# Substitutions in a minibinder against TrmK

The target is tRNA (adenine(22)-N(1))-methyltransferase TrmK from Peptostreptococcaceae.

Target sequence: LLEANKEVAHSVEKLILQPMQAQEELRRYLLNNGYEILNECLEKEDFRLYEIIEARYTGKNTTVDDEINYEVSQKLIENKDELLEEFIDNKIKKYNNIIEKLGDKNSEAVIFKRNLANEKIEKLKNLI

Starting binder: MLEDFKYKAFFLLVDGKWVLVIGFGDDDDDDDFTRESFFRRTKRFLKKNGYYNPILIAFFTLQ

Folding the sequences together gives this model.
């Protein structure tokens, strides 16, 4: 959508984006396509956390300090968002569930997925 | 990927400036994937940043 309508997206003062899924993919797109992420926040409705991303087209590509920042925004960390701990905790629970579903299988694919999930958990724990 | 998602978009006028709001995901039947829910969360975000009474100009649903 953004690529198809980029003339409009480039001309507005700012964009407010509410991805329900694929937030990591969205952040990669924004930073590689000339957008700056100006701010982010978390909002809680009922029992669900929502990510809200404020961006503006600048024409300059940027990168993150750590690949984990595509998953957990640097802006959320800098703002010390009051929901940040719950947000990260939920991600850790997700990865723990993945590890549990892999069980005690020992195929090369399962070992790889388990190690990746454990690596993500360690990085997430270091953010809080 | 992003191209497989459903999109809801609207233009707001905030303090005389155009703001484009885009919500997207792969489930268009949920109560949290509605025009009202996206607008509600957007208003809350703008209020946190000192902006009130955004004017909804146009709304679109895209496939």
């Amino acid at each position: 959508l953004l690529e198809a309508n980029k003339e409009v997206a480039h001309s507005v003062e700012k964009l407010i984006l509410q991805p329900m899924q694929a937030q990591e993919e969205l952040r990669r797109y924004l930073l590689n396509n000339g957008y700056e992420i100006l701010n982010e926040c978390l909002e809680k409705e009922d029992f669900r956390l929502y990510e809200i991303i404020e961006a503006r087209y600048t024409g300059k590509n940027t990168t993150v300090d750590d690949e984990i920042n595509y998953e957990v925004s640097q802006k959320l960390i800098e703002n010390k968002d009051e929901l940040l701990e719950e947000f990260i905790d939920n991600k850790i629970k997700k990865y723990n569930n993945i590890i549990e579903k892999l069980g005690d299988k020992n195929s090369e694919a399962v070992i790889f997925k388990r190690n990746l999930a454990n690596e993500k958990i360690e990085k997430l724990k270091n953010l809080i | 990927m992003l191209e497989d998602f459903k999109y809801k978009a609207f233009f707001l006028l905030v303090d005389g400036k155009w703001v484009l709001v885009i919500g997207f995901g792969d489930d268009d039947d949920d109560d949290d994937f509605t025009r009202e829910s996206f607008f509600r969360r957007t208003k809350r975000f703008l209020k946190k940043n000192g902006y009130y009474n955004p004017i909804l100009i146009a709304f679109f649903t895209l496939q």

Every structure and binding outcome here comes from computation, not measurement.

## 1. L20V, F24L, F38N, K48Y

Binder L20 contacts target V12 and L15, F24 contacts P19 and L26, F38 contacts Q18 and M20, and K48 pairs with E43. Predicted binding is much weaker, so the starting design remains the baseline. No reliable pose emerges. Reduced hydrophobic packing is a plausible cause, though no substitution is isolated.

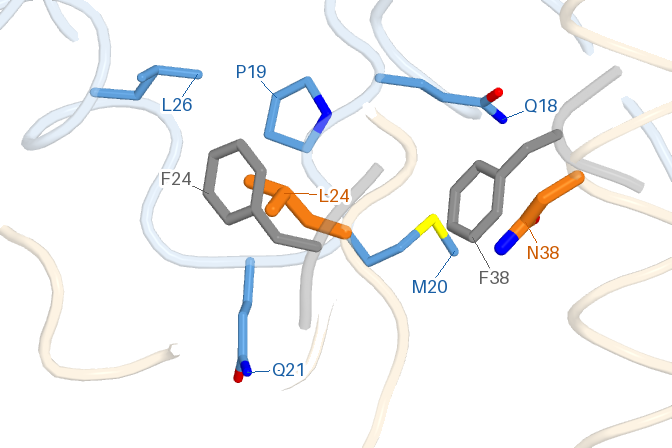
F24L and F38N near target Q18, P19, M20 and L26, with old side chains gray, new ones orange and target residues blue. In every panel, a dashed line is a polar contact in that particular model; a bond that most other predictions lack is treated as absent in the text.

## 2. L20W, R40Y

Binder L20 lies against target V12 and L15, while R40 forms a salt bridge with target E45. The mutant is expected to be a weaker binder and is dropped. W20 additionally reaches target N5, V8 and A9, but Y40 makes no lasting contact. Crowding or the lost charge pair may outweigh the added packing.

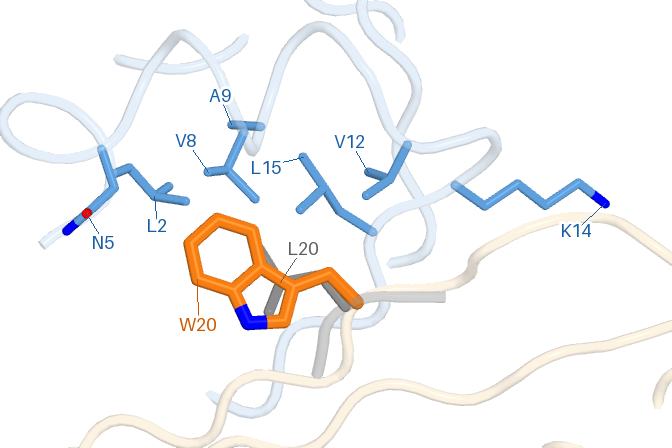
L20W beside target N5, V8, A9, V12 and L15.

## 3. T42A

On the binder helix, T42 touches target I16 and hydrogen-bonds to Q18. Predicted binding is improved, and this mutant becomes the baseline. A42 keeps the I16 contact without the hydrogen bond. Alanine favors helices more than threonine does, which may repay that loss.

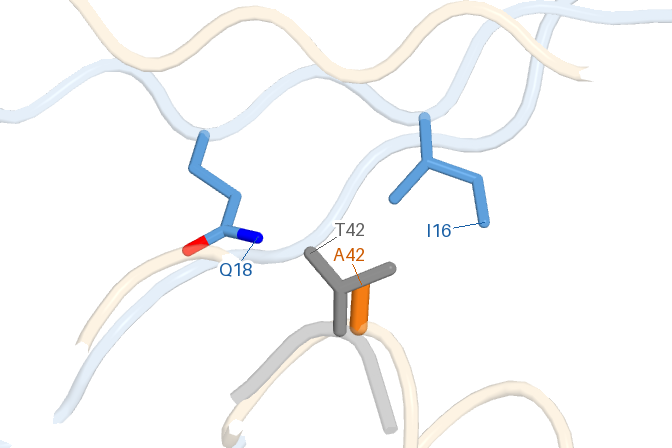
T42A beside target I16 and Q18.

## 4. R44M, F45L, K48R, L62F

Binder R44 pairs with target E43 and E45, F45 covers C41, I52 and E54, K48 grazes C41 through E43, and L62 meets L1 and N5. The set is predicted to destabilize the complex greatly and is discarded. M44 loses the salt bridges, and L45 trades target E54 for I16. A looser grip by the helix may be responsible.

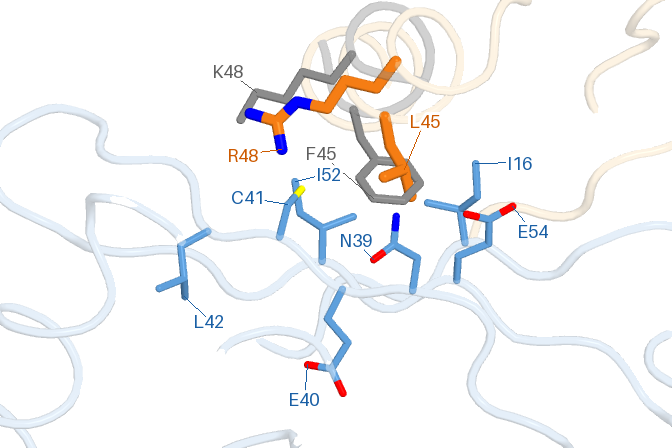
F45L and K48R near target I16, C41, I52 and E54.

## 5. M1S, G25S, D26E, R44K

Binder M1 has no lasting contact, G25 skims target M20 and Q21, D26 hydrogen-bonds to Q21, and R44 pairs with E43 and E45. Together the substitutions are computed to be favorable, and all are kept. S25 now rests on target M20 and hydrogen-bonds to Q21, while binder K44 retains the E45 bridge. Better anchoring of the strand's end could contribute, but credit cannot be assigned.

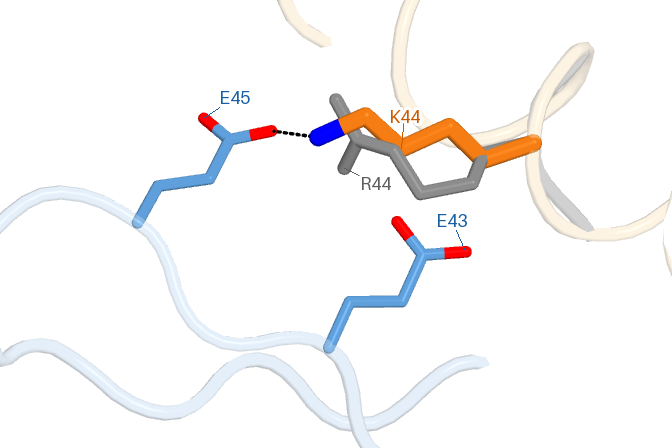
R44K beside target E43 and E45.

## 6. F24M

F24, on the binder's second strand, contacts target L1, L17 and P19. Predicted binding is stronger, so M24 joins the baseline. It preserves the backbone hydrogen bonds to target Q18 and M20 and exchanges L1 for L26. Flexible methionine probably fits this hydrophobic patch better than a rigid ring.

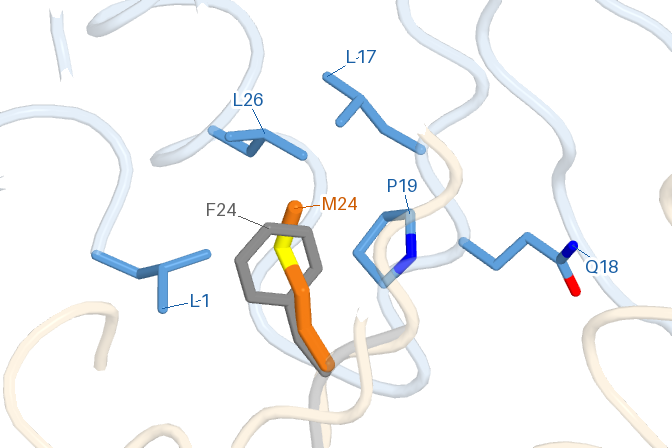
F24M among target L1, L17, P19 and L26.

## 7. W18E, D32S

Binder W18 leans on target V12, and loop residue D32 pairs with target R48 and hydrogen-bonds to Y50. This mutant is expected to be a stronger binder and is carried forward. E18 keeps the backbone pairing with target E13, and S32 still bonds to Y50. Their V12 contact and R48 bridge are gone, so the contacts do not readily explain the gain.

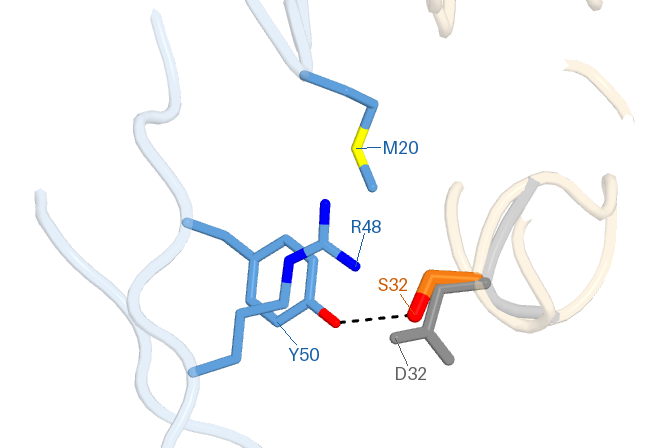
D32S near target M20, R48 and Y50.

## 8. Q63N

The binder's terminal Q63 only brushes target N5. Predicted binding is essentially unchanged, and the baseline keeps glutamine. N63 makes no persistent contact, suggesting that this side chain matters little.

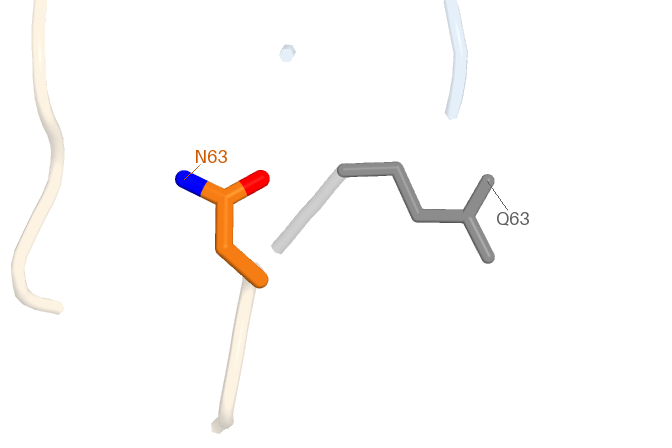
Q63N, with the old binder overlaid on the new pose and no target residue near enough to draw.

## 9. F38K

Binder helix residue F38 lies against target Q18 and M20. The substitution is computed to be highly unfavorable and is not kept. K38 retains Q18 but leaves M20, and binder R41 loses its hydrogen bond to Q18. A positive charge in this packing site, close to R41, is the likely problem.

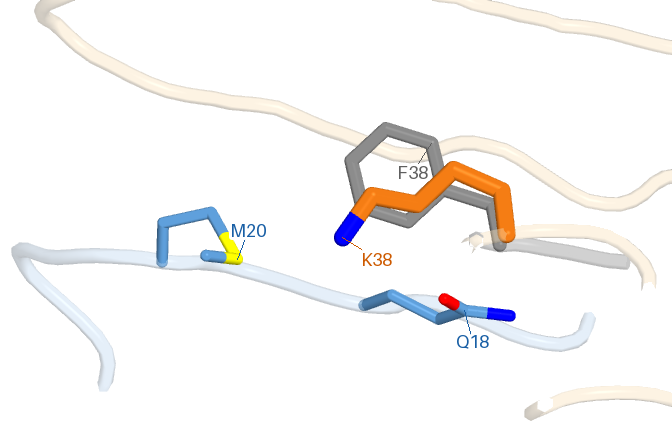
F38K beside target Q18 and M20.

## 10. F5M

Binder loop residue F5 rests on target Q21 and A22. Predicted binding stays about the same, and so the baseline stands. M5 touches the same residues, suggesting that nonpolar contact suffices without an aromatic ring.

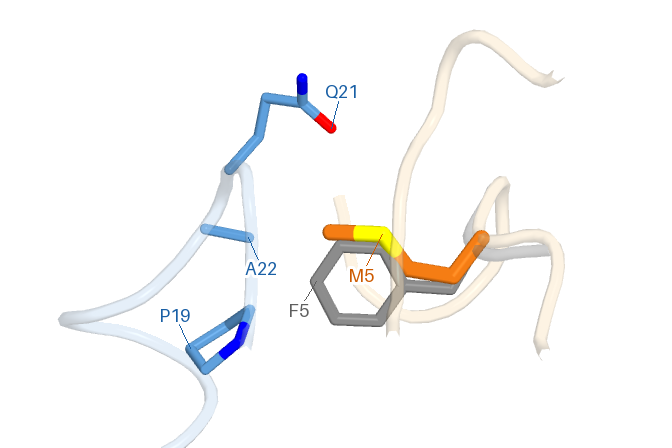
F5M near target P19, Q21 and A22.

## 11. M24Y

Binder M24 nestles among target L17, P19 and L26. Predicted binding is sharply reduced, so methionine stays. Y24 hydrogen-bonds to the backbone of target Q21 and A22 but loses L17, and binder L2 and F5 also shed contacts. Accommodating a rigid ring with a hydroxyl probably costs more than the new bonds return.

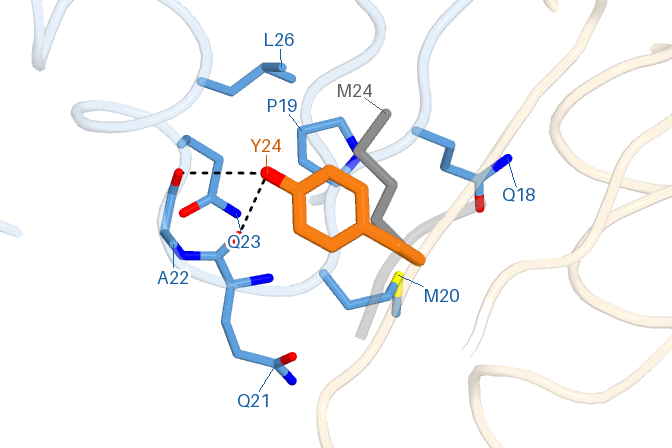
M24Y among target P19, Q21, A22 and L26.

## 12. F5Y, Y7R, K17A, R41N

Binder F5 touches target Q21 and A22, Y7 touches L1, and K17 touches E13. Binder R41 bonds to target Q18 and E45 and lies across E43, Y50 and I52. A far weaker binder is expected, and the mutant is dropped. Its placement on the target is uncertain. Asparagine probably cannot replace arginine's reach and charge, although the other substitutions may contribute.

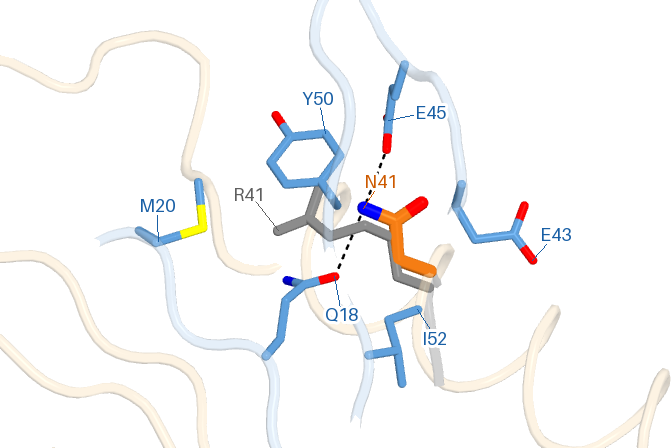
R41N near target Q18, E43, E45, Y50 and I52.

## 13. S1A

The binder's N-terminal S1 grazes target A22 and E25. Predicted binding is weaker, so serine is retained. A1 only skims E25, and binder L2 loses target Y29. These small shifts offer no clear explanation.

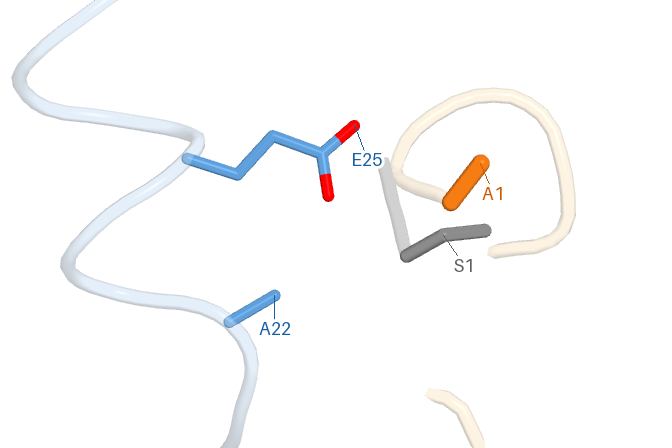
S1A near target A22 and E25.

## 14. K17W, F38L, R41L, Y51H

Binder K17 meets target E13, F38 covers Q18 and M20, R41 bonds to Q18 and E45, and Y51 brushes K14. The combination is predicted to destabilize the complex severely and is discarded. L41 keeps some packing but no polar bonds, and L38 loses target M20. As in mutant 12, removing R41 is a suspected but unisolated cause.

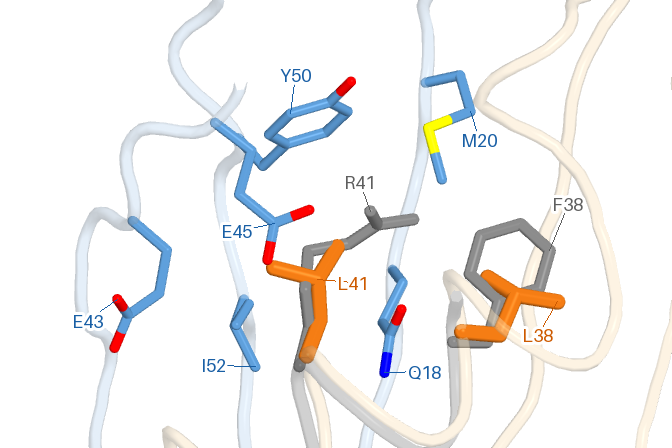
R41L and F38L near target Q18, M20, E45 and Y50.

## 15. F11P, K44P

Binder strand residue F11 contacts target V8 and V12, and binder helix residue K44 contacts target E43. Predicted binding is greatly reduced, leaving the baseline in place. No dependable complex is modelled. Proline lacks a backbone NH and likely disrupts the strand, the helix or both.

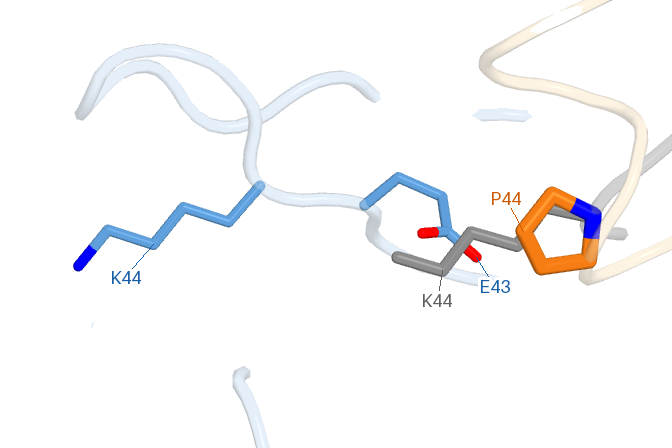
Binder K44P near target E43 and the target's own K44.

## 16. E3D, Y7K, F38I, F60V

Binder E3 has no stable contact, Y7 touches target L1, F38 covers Q18 and M20, and F60 meets N5 and V8. The set is predicted to stabilize the complex and is adopted. D3 hydrogen-bonds to the backbone of target L1, K7 still touches L1, and V60 disengages. I38 leaves target M20, which binder F33 now contacts. That also happens with F38K, so isoleucine may be tolerated because it is uncharged. No single substitution can be credited.

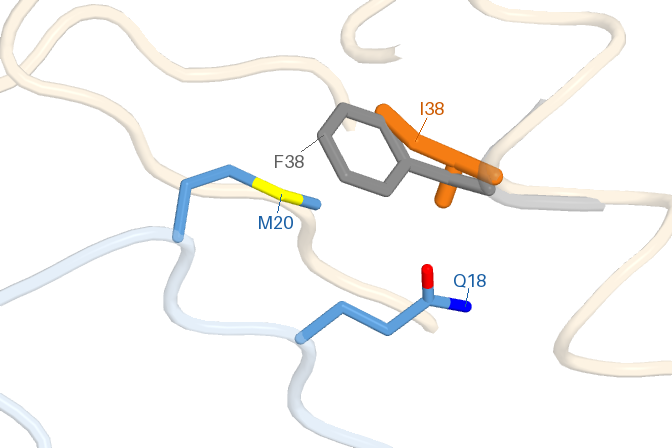
F38I beside target Q18 and M20.

## The best design

Mutant 16 is the best overall, with predicted binding much stronger than at the start. It carries M1S, E3D, Y7K, W18E, F24M, G25S, D26E, D32S, F38I, T42A, R44K and F60V.

Final sequence: SLDDFKKKAFFLLVDGKEVLVIGMSEDDDDDSFTRESIFRRAKKFLKKNGYYNPILIAFVTLQ

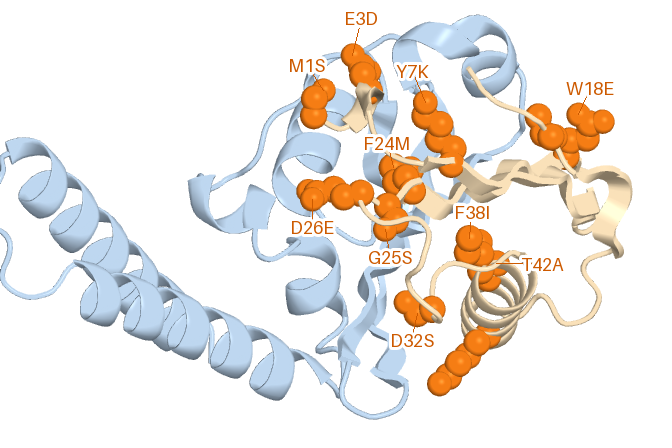
The final complex, with the target pale blue, the binder pale orange and substituted side chains as orange spheres.

## What this target wants

The predictions favor a binder strand, residues 18 to 24, whose backbone pairs with target E13 through M20. Its nonpolar side chains supply packing: L20 against target V12 and L15, I22 against L17, and M24 among L17, P19 and L26. At position 24, methionine is preferred to phenylalanine and strongly preferred to tyrosine.

On the binder helix, they favor small alanine at 42 and a nonpolar residue at 38. The best design also keeps R40 and R41 paired with target E45, and F45 over target I16, C41 and I52, though these positions change only in combined mutants. Binder positions 5 and 63 tolerate the conservative substitutions tried, while position 1 prefers serine to alanine.

The predictions argue against lysine at 38 and, less directly, against replacing R41 or putting proline in a strand or helix. Extra hydrogen bonds alone are a poor guide: M24Y adds them and predicted binding falls, whereas T42A gives up its bond and predicted binding improves.